Scientist: The target is ribosomal protein L22-A from Hanseniaspora: MAPISARKQKITKTFFIDVSSPVENEIIDSADYVKFLVENIKVEGLKGNLGKAVSVKEENNVVTVVSTVKLSGKYLKYLTKKYLKRASLKEWIRFSSASKVNSYKLSFYQSEQDDVEEEIEEIDVE

The starting nanobody, numbered sequentially, is: EVQLQESGGGLVQAGGSLRLSCAASGSGSSPSMMGWYRQAPGKQREVVAVIIRKLVPGYVDSVKGRFTISRDNAKNTVYLQMNSLKPEDTAVYYCNVLLDPRTLENEWGKGTLVTVSS

Co-folded model of the target and the binder:
């Protein structure tokens, strides 16, 4: 099929989430975070419904999310904040953009916000 | 099983100081994160300070420069030195420790009341 303007075009997106800082400091576990994402990302409005549409894997403290359905960095930030709230970590660990497109990192919040929090870019063509 | 016991709360005049302590008993290993939270009457619990084993301690802006968190790893005890106390610091202060990062399991103390009179 040639590229078409129809609304059925699917675009595969890959997201990278660097969790090395909190994992190396023994604050979270990468496998538990991956399990949380697998269980909580909604596909067709349903949790636990990833099938072949979304893949979540971890290697070297980088979580890779590959999606053929609509998924955004803002949605991943929302889920990550939900995850961190379970241990009262939400105020101390932030989800922010890294230097590359669709790349993010978990870092510890500094008390005076010495680093400027970057706005997470949403790539949503709806 | 881990149990947390806070102590050091009480009544103090504005400008005064208190030192809170929280001993964790029953833990085989030193928690990777220990912290202090507080809840004023009618308000939600808020974070005050956290100490993570390998990092510089973190504080909420309203207490920075006045409060100091520290820990004694040999005793599994976390401290909060509170100086220059203000009436808005009045709250029940809770100790919190991260027990297991694999499940994000943590434990809370019973709380100790701090009252700062003007």
């Amino acid at each position: 099929m040639a590229p078409i303007s129809a609304r059925k075009q699917k675009i595969t997106k890959t997201f990278f989430i660097d969790v090395s800082s909190p994992v190396e400091n023994e604050i979270i576990d990468s496998a538990d975070y991956v399990k949380f994402l697998v269980e909580n990302i909604k596909v067709e409005g349903l949790k636990g419904n990833l099938g072949k549409a979304v893949s979540v894997k971890e290697e070297n403290n980088v979580v890779t999310v590959v999606s053929t359905v609509k998924l955004s960095g803002k949605y991943l930030k929302y889920l990550t904040k939900k995850y961190l709230k379970r241990a009262s970590l939400k105020e101390w660990i932030r989800f922010s953009s890294a230097s590359k497109v669709n790349s993010y990192k978990l870092s510890f919040y500094q008390s005076e916000q010495d680093d400027v929090e970057e706005e997470i870019e949403e790539i949503d063509v709806e | 099983e881990v149990q947390l016991q806070e102590s050091g709360g009480g009544l103090v005049q504005a400008g005064g100081s208190l030192r809170l302590s929280c001993a964790a008993s029953g833990s085989g290993s030193s928690p990777s994160m220990m912290g202090w939270y507080r809840q004023a009457p009618g308000k939600q619990r808020e974070v005050v300070a956290v100490i993570i084993r390998k990092l510089v301690p973190g504080y909420v802006d309203s207490v920075k420069g006045r409060f100091t968190i520290s820990r004694d790893n040999a005793k599994n005890t976390v401290y909060l030195q509170m100086n220059s106390l203000k009436p808005e610091d009045t709250a029940v202060y809770y100790c919190n420790v991260l027990l297991d990062p694999r499940t994000l399991e943590n434990e809370w103390g019973k709380g100790t009341l701090v009252t700062v009179s003007s």

Where does it sit?

Colleague: On the target's stretch from E24 to D29, the region from Y83 to W92, and F108 on a strand. Every structure and binding effect here is computed, not measured.

Scientist: Consider G58P+L104Y. Does it raise, lower, or preserve binding?

Colleague: It lowers predicted binding. In the parent, our best design so far, G58 grazes the target's W92, and L104 lies against its I28, Y83 and A87. The variant has no reliable pose, so neither swap can be singled out.

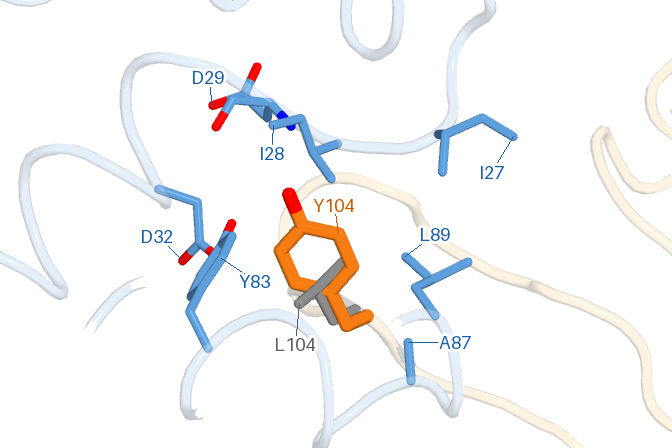
L104Y on the parent's pose near target I28, Y83 and A87, with the old side chain gray, the new orange and target residues blue. In every panel, a dashed line is a polar contact in that particular model; the discussion ignores those that don't recur across predictions.

Scientist: How does binding shift, if at all, with S32P+R53P+L98W?

Colleague: Downward, in the prediction. The parent's S32 hydrogen-bonds to the backbone of target E26, R53 forms a salt bridge with E26, and L98 touches target I27. Prolines offer neither hydroxyl nor charge, which may matter, though the new pose is uncertain.

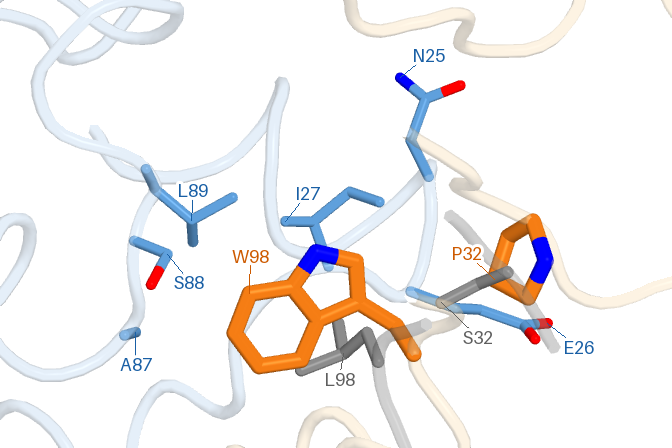
L98W and S32P near target E26, I27 and L89.

Scientist: Is S32P+R102F+L104I enhancing, neutral, or detrimental?

Colleague: Detrimental, as modelled. Besides altering S32 and L104, it removes the arginine lying against the target's acidic D29. Phenylalanine seems a poorer neighbour for an acid, but no dependable pose supports that guess.

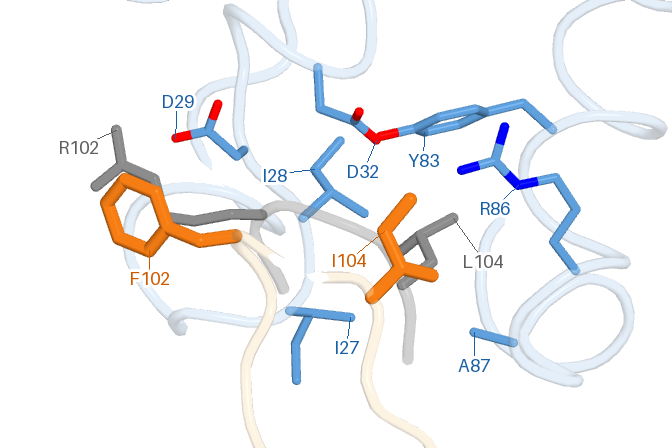
L104I and R102F on the parent's pose near target D29, Y83 and A87.

Scientist: What is the impact of M33E+V50Y+L104Y?

Colleague: Predicted binding strength drops sharply. The parent's M33 and V50 rest on target L89 and W92. Charge or extra bulk could disturb those hydrophobic contacts, though the variant cannot be placed reliably.

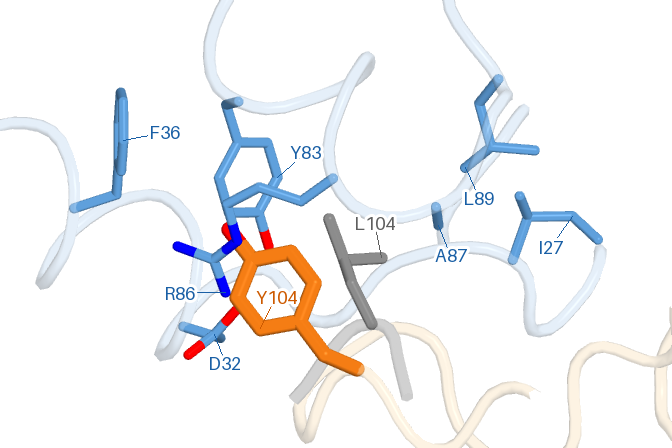
L104Y on the parent's pose near target Y83, R86 and A87.

Scientist: Consider L98V+P101M. Which way does binding go?

Colleague: Far lower, by prediction. The parent's P101 nestles against target E26, I27 and I28, and its backbone hydrogen-bonds to D29. Losing the ring may loosen CDR3, and valine shortens the reach toward I27. The resulting pose is unresolved.

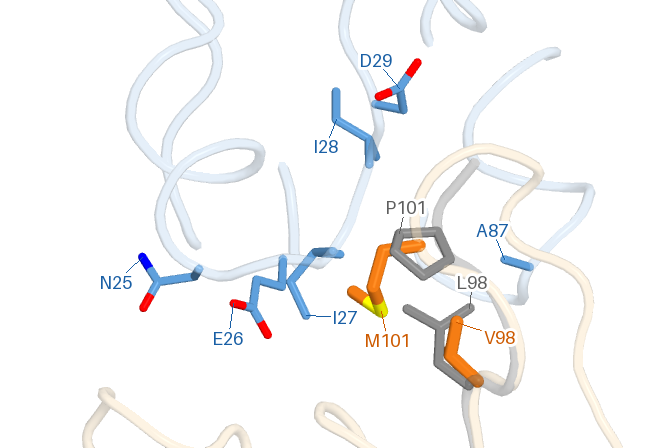
P101M and L98V on the parent's pose near target E26, I27, I28 and D29.

Scientist: Does binding shift with R53N+L98M+L104N?

Colleague: It is expected to shift downward. Asparagines replace both the salt bridge partner of target E26 and the leucine against target Y83. Without a trustworthy pose, the three effects cannot be separated.

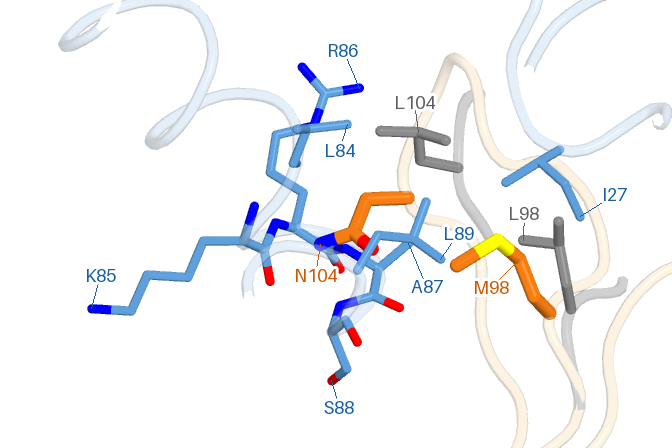
L104N and L98M on the parent's pose near target I27, A87 and L89.

Scientist: How would you classify I52L?

Colleague: Enhancing, in the prediction, so this becomes the parent. Leucine keeps isoleucine's contacts with target I27 and F108 and adds N25. The binder's V50 and V56 now meet F108, while L55 lets go of N25 and F108, and N106 loses its hydrogen bond to target A87. Moving the side chain's branch outward apparently lets CDR2 settle better around F108.

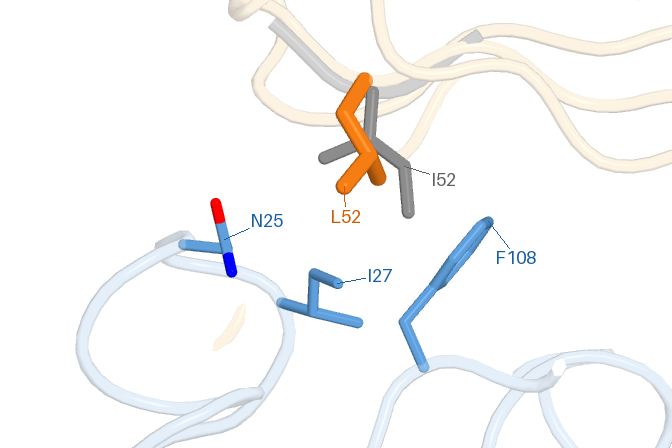
I52L near target N25, I27 and F108.

Scientist: What does S32F+V56Y do to binding strength?

Colleague: It decreases greatly, as computed. Large rings replace the small residues against target E26 and F108. Crowding is plausible, but no convincing pose emerges.

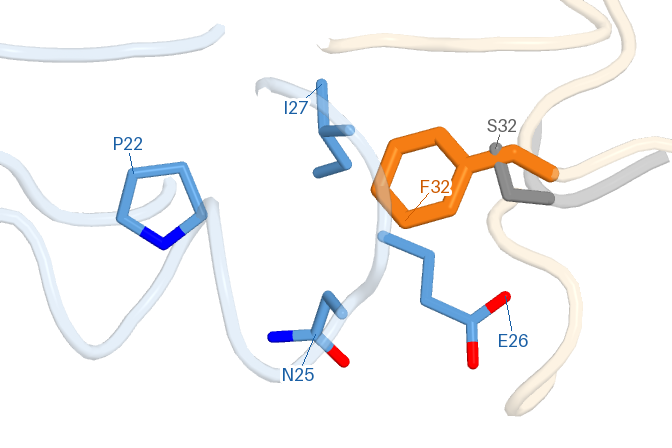
S32F on the parent's pose near target N25, E26 and I27.

Scientist: Does R53N+L98Q+P101V raise or lower binding?

Colleague: It lowers predicted binding steeply. It gives up the salt bridge to target E26, puts a polar group by target I27, and removes the proline touching both. Any of these could contribute, and the pose is uncertain.

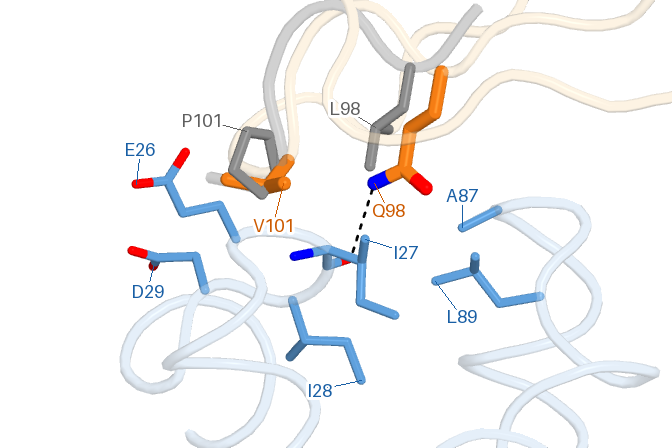
P101V and L98Q near target E26, I27 and I28.

Scientist: How does binding shift with L55E+L104F?

Colleague: Upward, as modelled, and both swaps carry forward. Position 55 makes no lasting contact before or after. F104 keeps leucine's contacts with target Y83 and A87 and adds R86, while the binder's M33 gains target I27. A broad ring probably covers that helix better, although the glutamate may contribute too.

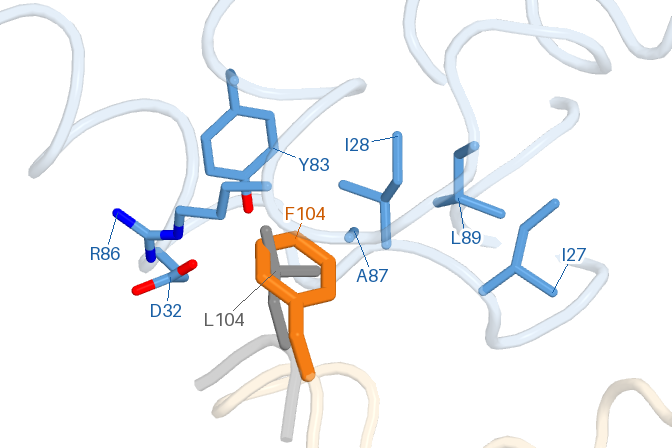
L104F near target Y83, R86 and A87.

Scientist: How would you classify M33L+L98M+N106Q?

Colleague: Enhancing, by prediction, making it the new parent. L33 keeps target I27 but releases L89, while M98 keeps I27 and picks up L89. Q106 brushes target A87 and S88, where asparagine had no lasting contact. Flexible methionine may span the hydrophobic patch well, but no swap is isolated, and L98M also appeared in an earlier losing combination.

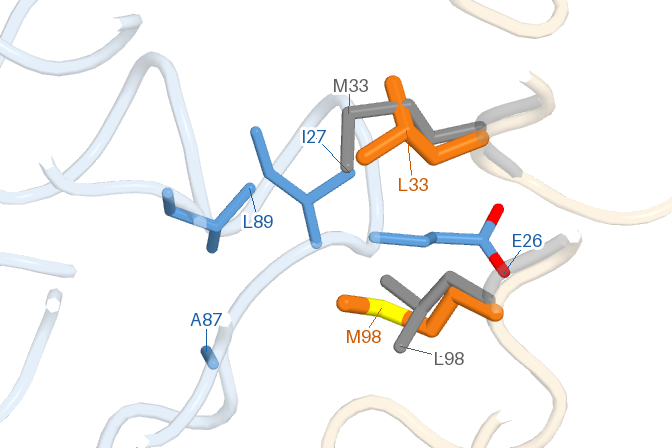
L98M and M33L near target I27 and L89.

Scientist: What is the impact of P101G?

Colleague: Predicted binding strength falls a long way, so the parent stays. Proline presses against target E26, I27 and I28, whereas glycine only skims them and D29. The binder's L33 also loses I27. This single swap suggests that the ring supplies both contact surface and loop rigidity.

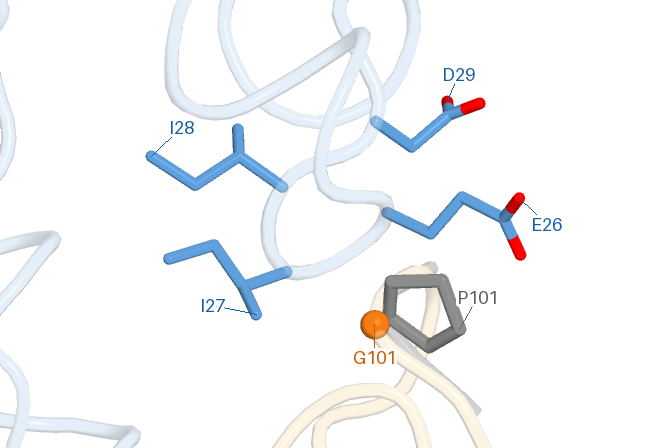
P101G near target E26, I27, I28 and D29.

Scientist: Consider S32N+L33I. Is binding raised, lowered, or preserved?

Colleague: Greatly lowered, in the prediction. Yet N32 keeps serine's contact and backbone hydrogen bond with target E26, and I33 still touches target I27. The contacts do not explain this loss.

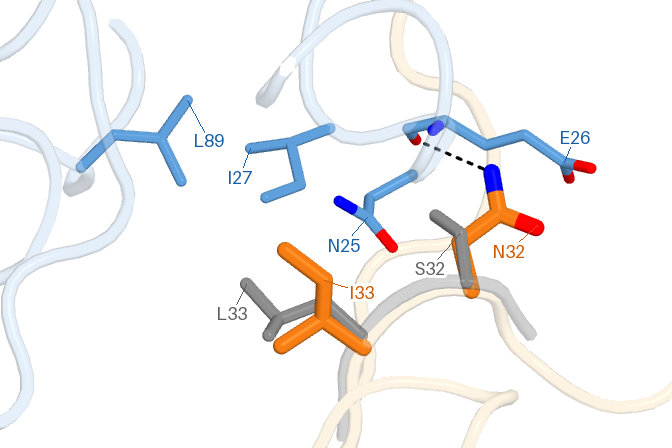
S32N and L33I near target E26, I27 and L89.

Scientist: Does binding shift with S32N+G58V+Y59N?

Colleague: It is expected to shift far downward. Besides replacing the serine at target E26, it changes two residues that lightly touch target W92. Valine might restrict the backbone where glycine allowed freedom, but there is no reliable pose to inspect.

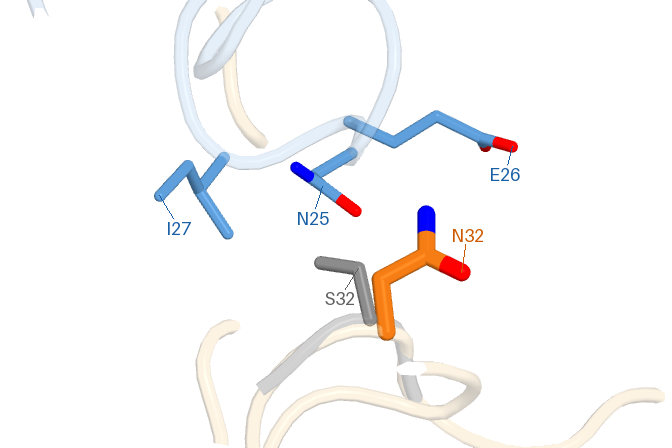
S32N on the parent's pose near target N25, E26 and I27.

Scientist: Is L52T+F104L enhancing, neutral, or detrimental?

Colleague: Strongly detrimental, as computed. T52 keeps target I27 and F108 but loses N25, and L104 still meets target Y83 and A87. The binder's S32 loses its close fit against target E26, while K54 gains a hydrogen bond to the backbone of target E24. That bond seemingly cannot offset two smaller side chains at hydrophobic contacts.

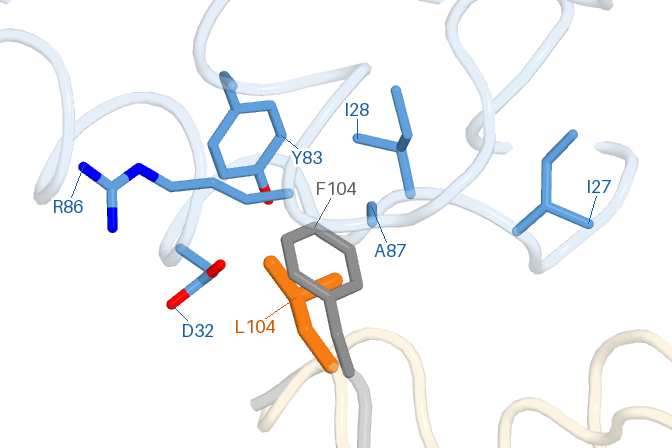
F104L near target Y83, R86 and A87.

Scientist: What does S32T+G58A+P101N do to binding strength?

Colleague: Predicted strength decreases markedly. T32 still touches target E26 but loses the backbone hydrogen bond. N101 makes one there and keeps proline's neighbours, while A58 sits more firmly on target W92 and F108. The binder's L33 loses target I27, as with P101G, hinting that proline helps organize this patch.

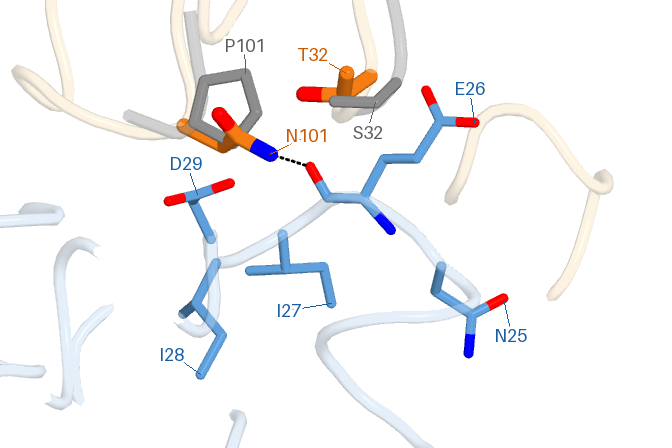
P101N and S32T near target E26, I27 and I28.

Scientist: Which design is best overall?

Colleague: The one carrying M33L+I52L+L55E+L98M+L104F+N106Q. It is predicted to bind far better than the start, with a confidently modelled interface: EVQLQESGGGLVQAGGSLRLSCAASGSGSSPSLMGWYRQAPGKQREVVAVILRKEVPGYVDSVKGRFTISRDNAKNTVYLQMNSLKPEDTAVYYCNVMLDPRTFEQEWGKGTLVTVSS

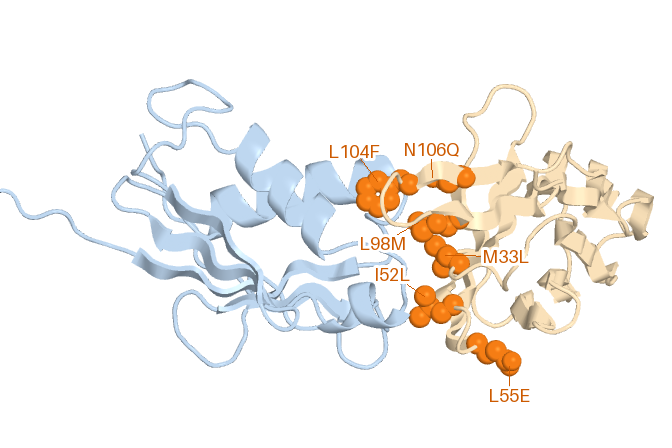
The final complex, with the target pale blue, the binder pale orange and side chains that differ from the start as orange spheres.

Scientist: What does this target want from a binder?

Colleague: The predictions favor hydrophobic side chains around target I27: the binder's L33, L52, M98 and P101, with M98 also reaching L89. They favor aliphatic V47, V50, L52 and V56 across target W92 and F108, and aromatic F104 against Y83 and A87. At the acidic edge, they favor S32 and R53 engaging target E26, with R102 beside D29.

They argue most directly against losing the binder's P101. Replacing S32 or R53, or shrinking L52 and F104, also looks unfavorable, though those swaps only appear in combinations. The predicted gains come mainly with modest exchanges among hydrophobic residues that leave these anchors in place.